The target was a DUF4145 domain-containing protein from Pseudomonadota. Its binding site was a helical surface on which small and hydrophobic residues lay between charged ones, and the binder was a 63-residue minibinder. All structures and outcomes here were computed, and none was measured in an experiment.

Target sequence: MLDEVYAALHADSRRLAMMGARAIIDKAIGRRIGDKGNFAKGLDELQKANLLSQQERPIIEAAFDAGSAAMHRGHQPSADSLNTTIDIVERVIHAEILEEKAKELVAATPKRAPRAANSATEKRDTAG

Starting binder sequence: QRSESEIKGYIVAILDAMKRRYFRLTHPGADPADLDAELSPEDLEFFERMFEFMLELFEEDAQ

Modelled complex:
């Protein structure tokens, strides 16, 4: 039984989790800045939203660099790198879920301003 | 770029890592095998909702 084989299987699990984190973060960025943005601009937006700290940003940039040896050469993501990435993903997903709940509450909750007539007019002018 | 099956596998992997990390932080010293029995129903439901939301994000583009 080789310790290297066991370590490699464990590294694959971390690597898969990091790929999932990258995919989720890419989706969240796309929802915020659209297809015209890039990863760096997306990270700027996450920082503005307080979903990514200044200390966390270089860690996730290094972890998600497509040319990085960490992604292609059997280099295992560190536990600290994975934990930082999990923190970011959790914030992003929680923010997305809260955004969906807020939209539902606005649509269902009466406001002080009238909604029926103005909503029909706004619907005509907006896709929403 | 990966197939829908591969993306689901990635989502499962990150969700599992998130649950295990949360469990370690909230139940220090507990056996990871007890995760489903020890996490509160509210926590388990939250992770289920996160999983469904993650899948929905990719269904929008996969179609």
């Amino acid at each position: 039984m080789l310790d290297e084989v066991y370590a490699a299987l464990h590294a694959d699990s971390r690597r898969l989790a990091m790929m999932g984190a990258r995919a989720i973060i890419d989706k969240a960025i796309g929802r915020r800045i659209g297809d015209k943005g890039n990863f760096a601009k997306g990270l700027d937006e996450l920082q503005k939203a307080n979903l990514l700290s200044q200390q966390e940003r270089p860690i996730i940039e290094a972890a998600f660099d497509a040319g990085s040896a960490a992604m292609h050469r059997g280099h295992q993501p560190s536990a600290d790198s994975l934990n930082t990435t999990i923190d970011i993903v959790e914030r992003v997903i929680h923010a997305e879920i809260l955004e969906e709940k807020a939209k539902e509450l606005v649509a269902a909750t009466p406001k002080r301003a009238p909604r029926a007539a103005n909503s029909a007019t706004e619907k005509r002018d907006t896709a929403g | 770029q990966r197939s829908e099956s591969e993306i689901k596998g990635y989502i499962v992997a990150i969700l599992d890592a998130m649950k295990r990390r949360y469990f370690r932080l909230t139940h220090p010293g507990a056996d990871p095998a007890d995760l489903d029995a020890e996490l509160s129903p509210e926590d388990l439901e939250f992770f289920e909702r996160m999983f469904e939301f993650m899948l929905e994000l990719f269904e929008e583009d996969a179609q």

The binder met the site with two helices. On the first, Y10, A13 and I14 covered the target's stretch from L16 to A21, while M18 and R21 reached the region of target I86, D87 and E90. On the second, M50, F53, M54, L57 and F58 lay across a surface that included target I24, I93 and I97, and E60 and D61 paired with target R31 and K27. Each trial made one or more replacements in the binder and was compared with the parent sequence, meaning the best design up to that point.

Trial 1 made the replacement L57F, which was predicted to be harmful. The leucine had rested against target K27 and R31, whose long side chains offer hydrocarbon surface below their charged tips. The variant could not be placed on the target with confidence, perhaps because a rigid ring fitted this spot less well.

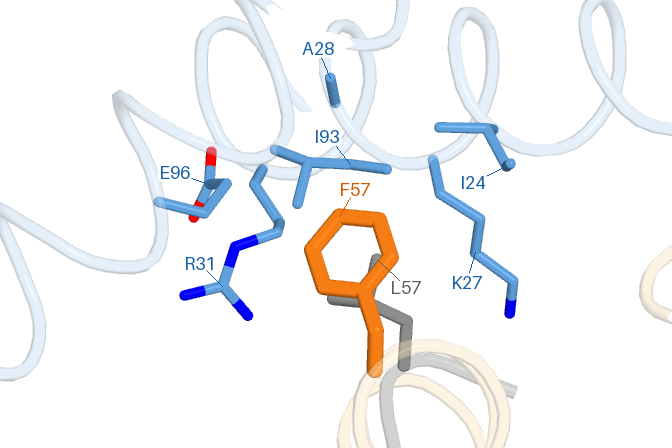
L57F near target K27, R31 and E96, with the old side chain in gray, the new one in orange and the target's residues in blue. In every panel, a dashed line is a polar contact in that particular model; the text goes by what most predictions agree on, which may be fewer bonds.

In trial 2, E60D left predicted affinity about the same. Aspartate is a carbon shorter than glutamate, but it still formed the salt bridge with target R31. The parent sequence was kept.

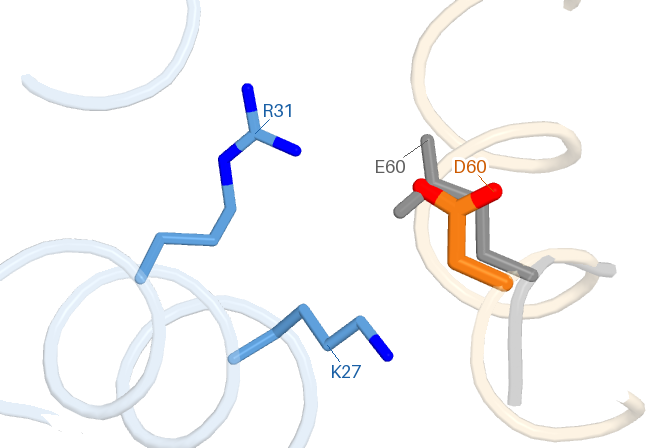
E60D with target K27 and R31.

Trial 3 combined M18I, L57S and F58E, and the modelled interaction got weaker, with no reliable bound arrangement. M18 had touched target I86 and E90, L57 had touched K27 and R31, and F58 had covered A23, I24 and K27. Losing hydrophobic surface on the second helix was a plausible cause, but no single replacement could be blamed.

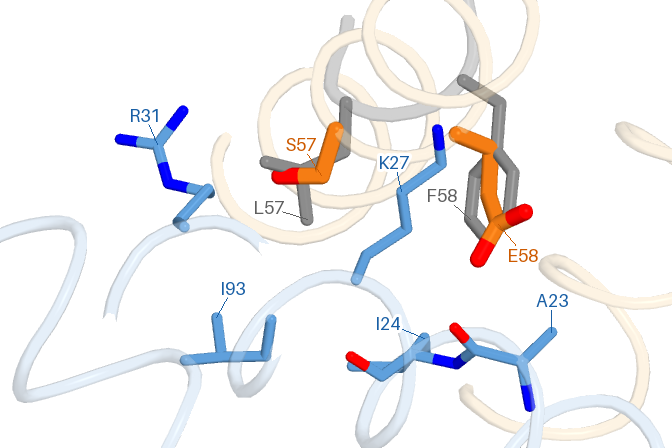
F58E and L57S overlaid on the parent's pose, near target A23, I24, K27 and R31.

L57D, in trial 4, was expected to reduce affinity. An acid beside target K27 and R31 might look attractive, yet the variant's position on the target became uncertain. The short, charged side chain probably could not replace leucine's packing.

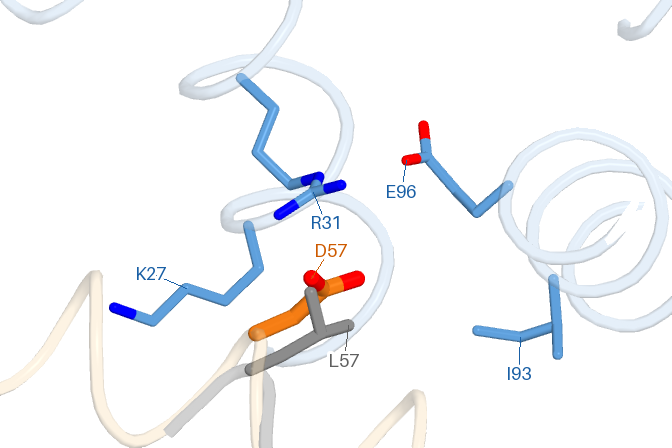
L57D overlaid on the parent's pose, near target K27, R31 and E96.

Trial 5 tested L57Y, and the prediction was that it did harm. Leucine's contacts with target K27 and R31 again gave way to an uncertain placement. Taken with phenylalanine and aspartate, this suggested a position suited to a nonpolar side chain of moderate size.

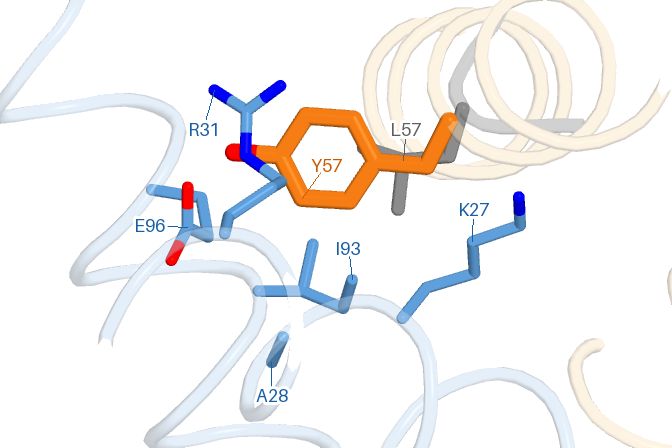
L57Y overlaid on the parent's pose, near target K27, R31 and E96.

With M54I in trial 6, the modelled interaction got much stronger. Isoleucine touched the same target residues as methionine, I24 and I93, and binder M18 now reached I93 as well. The compact, less flexible side chain may have let the helices settle more closely on this hydrophobic patch. This variant became the parent sequence.

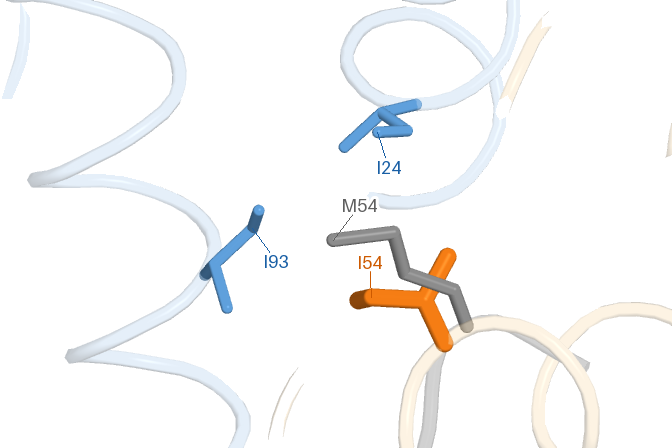
M54I with target I24 and I93.

Trial 7 brought together A13L, I14V and R21T, a set predicted to be very harmful. In the parent sequence, A13 sat against target L16 and A17, I14 against A17, G20 and A21, and R21 against I86 while pairing with D87. No trustworthy complex emerged, and this trial could not separate the effects of added bulk, lost bulk and lost charge.

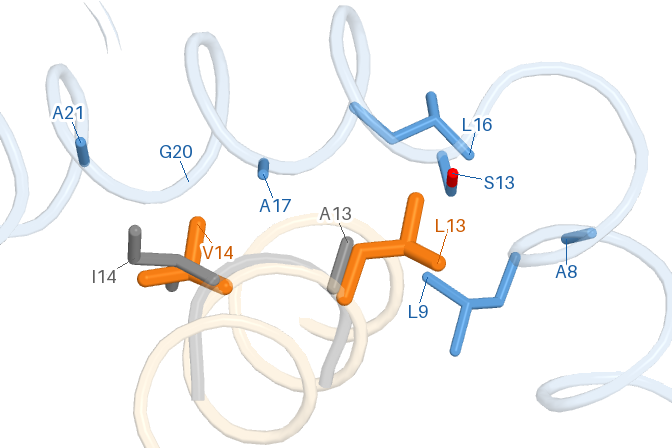
I14V and A13L overlaid on the parent's pose, near target L16, A17, G20 and A21.

Trial 8 took I14V alone, and it was expected to reduce affinity sharply. Target A17, G20 and A21 have little or no side chain, so the binder must supply the volume that fills the space above them. Valine, only one carbon smaller, may have left a gap, and the model lost a dependable binding position. This replacement could have been enough to account for the previous result.

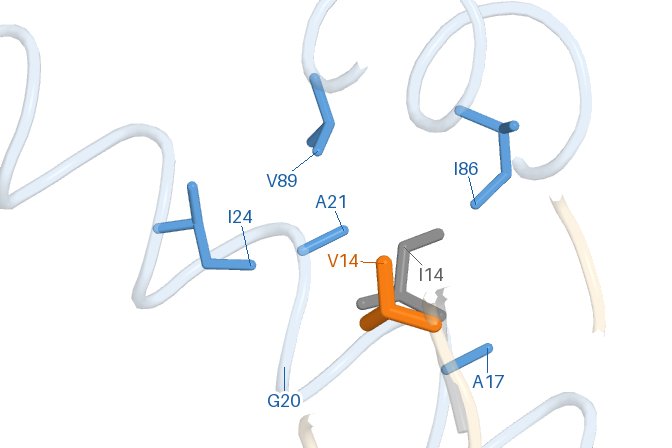
I14V with target A17, G20, A21 and I24.

In trial 9, I54F made the modelled interaction far weaker. Isoleucine had fitted against target I24 and I93, whereas the phenylalanine variant had no well-defined placement. Since methionine had also fared worse than isoleucine, shape seemed to matter here as well as hydrophobicity.

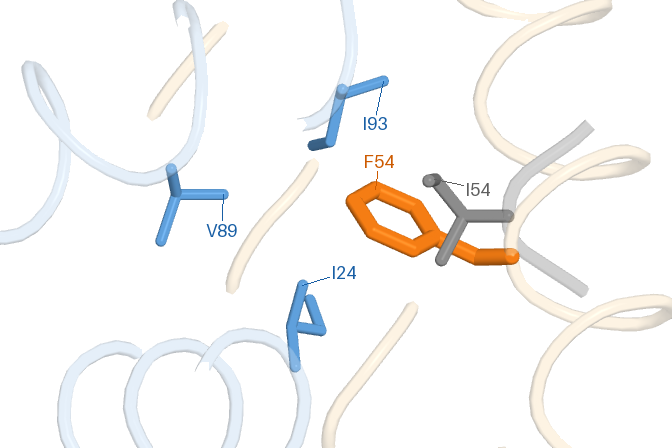
I54F with target I24, V89 and I93.

R21F followed in trial 10 and was predicted to be strongly harmful. The binder's arginine had both leaned on target I86 and formed a salt bridge with D87. A ring could in principle do the first job but not the second, which may be why the binder no longer docked convincingly.

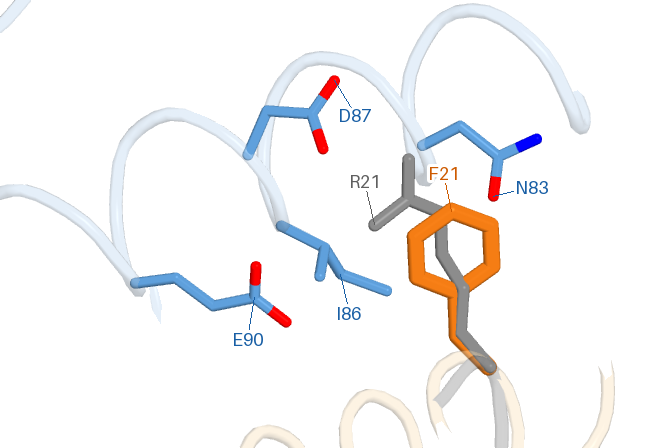
R21F overlaid on the parent's pose, near target N83, I86, D87 and E90.

Trial 11 returned to L57F, now alongside I54, and expected affinity fell. Here leucine touched target R31, while phenylalanine touched K27, R31 and E96. The contacts did not explain the loss, a reminder that touching more residues need not mean fitting better.

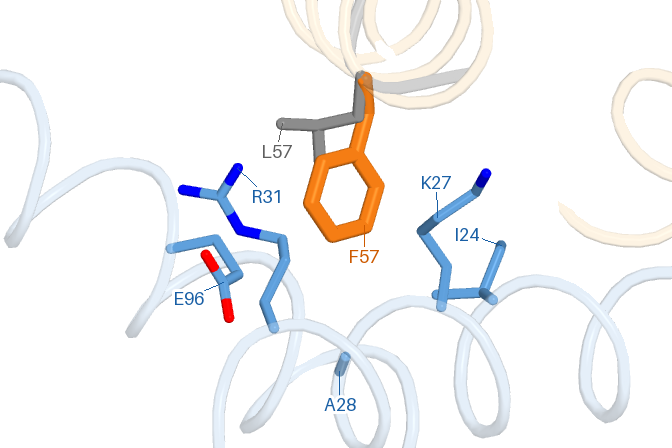
L57F with target K27, R31 and E96.

Trial 12 introduced R21Q, and the modelled interaction weakened greatly. Glutamine can form hydrogen bonds, but it is neutral and shorter than the arginine that had spanned target I86 and D87. As with phenylalanine, the placement was unreliable, pointing to a need for positive charge, reach or both.

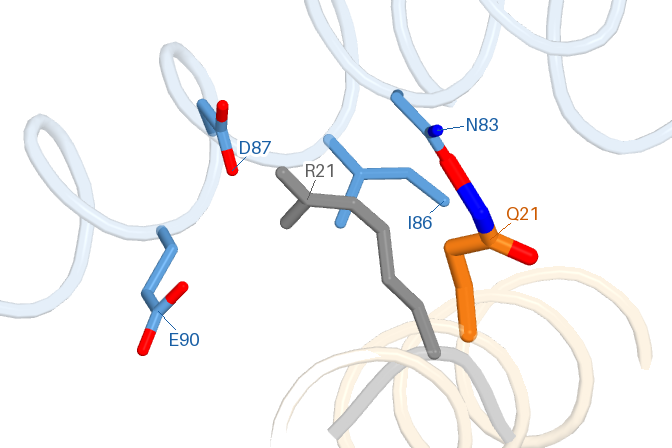
R21Q with target N83, I86, D87 and E90.

Y10R, R49I and F53H together made up trial 13 and were expected to reduce affinity by a large margin. Y10 had lain on target L16 and M19, and F53 on E96, I97 and E100, while R49 had been close to the like charge of target K101. No credible complex was found. Any relief of that repulsion may have been outweighed by putting more polar groups at packing positions, though the effects were not separated.

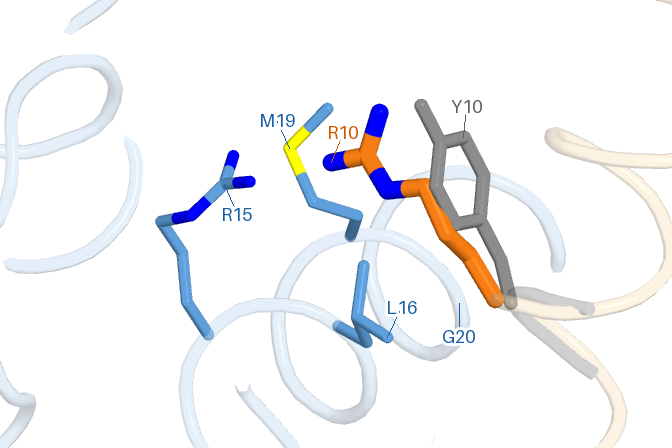
Y10R overlaid on the parent's pose, near target R15, L16, M19 and G20.

Trial 14 joined R24H, R49K and I54F, and the predicted harm was severe. Binder R24 had made no lasting contact with the target, and lysine at 49 retained the positive charge that had sat near target K101. The loss of a clear binding position matched I54F alone, against target I24 and I93, so little could be learned about the other replacements.

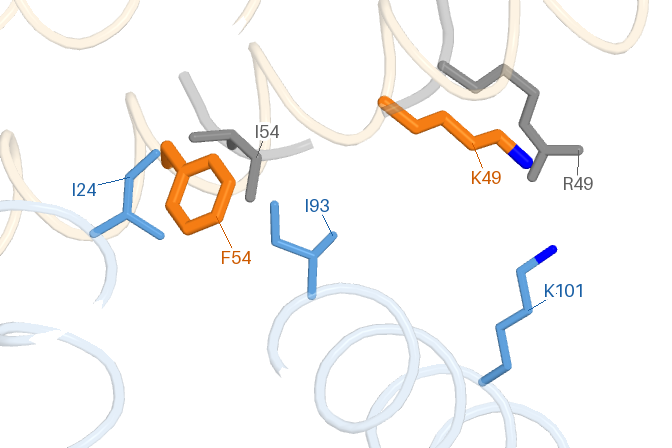
I54F and R49K with target I24, I93 and K101.

D16S, in trial 15, was predicted to be harmless but brought no gain. Neither aspartate nor serine at this first-helix position made a persistent contact with the target, and the parent sequence stayed as it was.

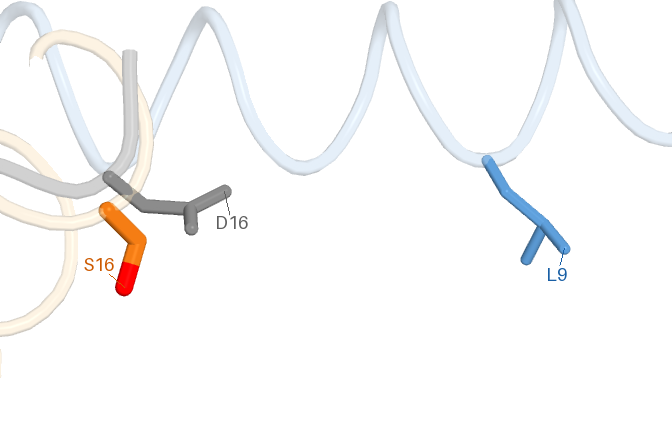
D16S with target L9.

Trial 16 made the replacement F58L, and expected affinity dropped steeply. Phenylalanine had covered target A23, I24 and K27, but leucine reached only A23. A new salt bridge from binder E60 to target K27 did not make up the difference, suggesting that the broad ring was needed to cover this patch.

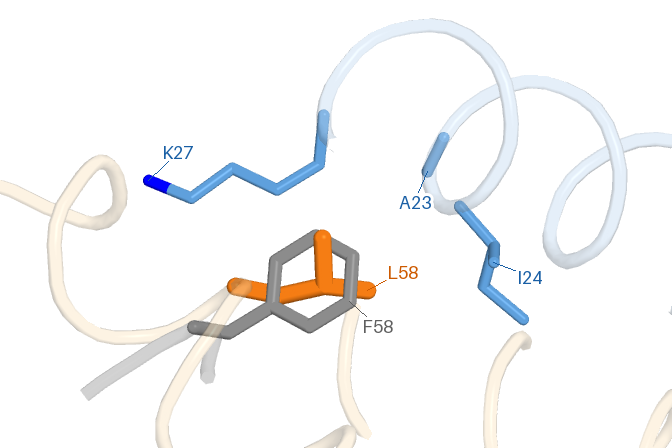
F58L with target A23, I24 and K27.

Trial 17 tried Y10L, which was predicted to be helpful. Leucine kept tyrosine's contact with target M19 but not with L16, and binder A13 lost touch with target A17. These lost contacts did not explain the gain, although a smaller aliphatic side chain may have sat more comfortably on the methionine. Y10L joined M54I in the parent sequence.

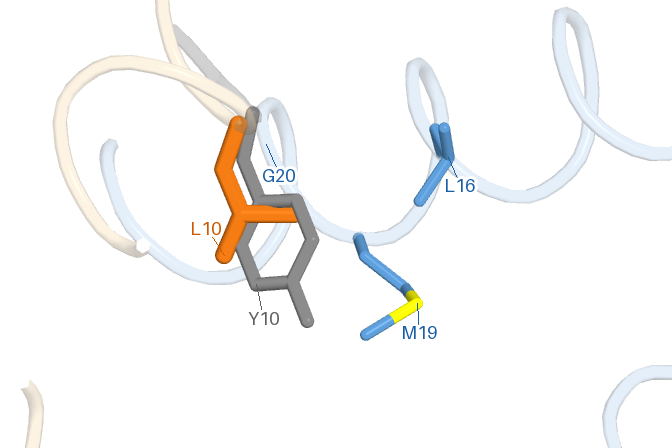
Y10L with target L16, M19 and G20.

In trial 18, E38I, M50R and E56R were together expected to enhance affinity. Position 38, in a loop, and position 56, on the second helix, had no stable target contact before or after. Methionine at 50 had touched target I93, and arginine extended that packing to I97. The set also made the binder's charge more positive, which might suit a site bearing D87, E90, E96 and E100. None of the replacements could be credited alone, and all were carried forward.

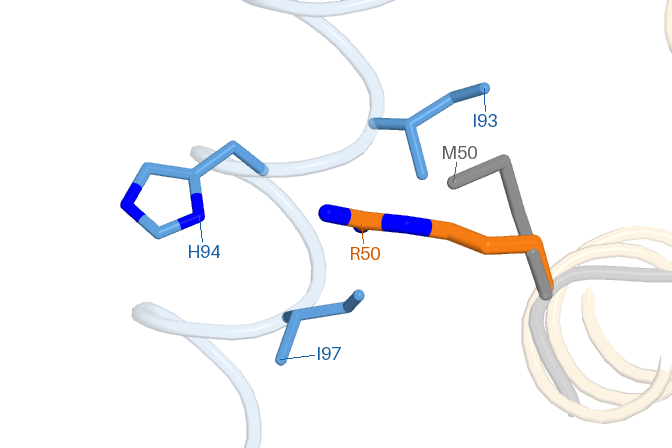
M50R with target I93, H94 and I97.

Trial 19 tested A62N, and the modelled interaction was essentially unchanged. Neither residue engaged the target steadily from this position near the binder's end, so the replacement was not kept.

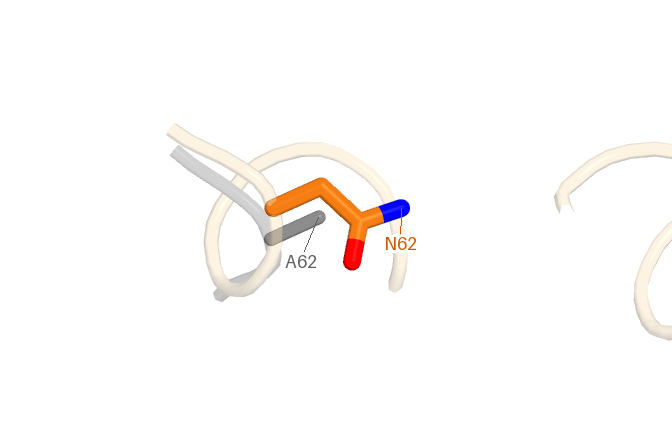
A62N, with no target residue close enough to be drawn.

The best design overall was the one from trial 18, carrying Y10L, E38I, M50R, M54I and E56R. It was predicted to bind far more strongly than the starting design, and its interface was modelled with confidence.

Final binder sequence: QRSESEIKGLIVAILDAMKRRYFRLTHPGADPADLDAILSPEDLEFFERRFEFILRLFEEDAQ

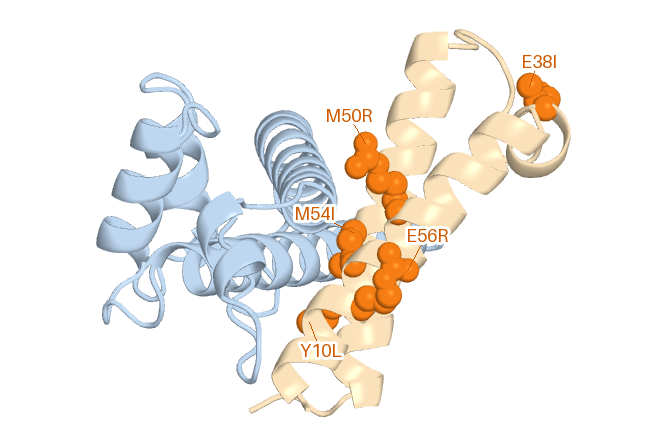
The whole final complex, with the target in pale blue, the binder in pale orange and the side chains that differ from the start as orange spheres.

The predictions favored a closely fitted hydrophobic centre on the binder: isoleucine at 14 over target A17, G20 and A21, isoleucine at 54 against I24 and I93, and phenylalanine at 58 across A23, I24 and K27. Leucine was preferred at 10, on target M19, and at 57, beside target R31. Binder M18, R50 and F53 completed the packing along the target helix bearing I86, I93 and I97, though none was tested alone.

Around that centre, the predictions favored complementary charges. Arginine was preferred at binder position 21, where in the final model it lay on target I86, formed salt bridges with D87 and E90, and hydrogen-bonded to the backbone of N83. Either acid served at 60 opposite target R31, and binder D61 paired with target K27. The changes to avoid, on these predictions, were smaller side chains at 14 or 58, an aromatic ring at 54 or 57, aspartate at 57, and a neutral residue in place of R21.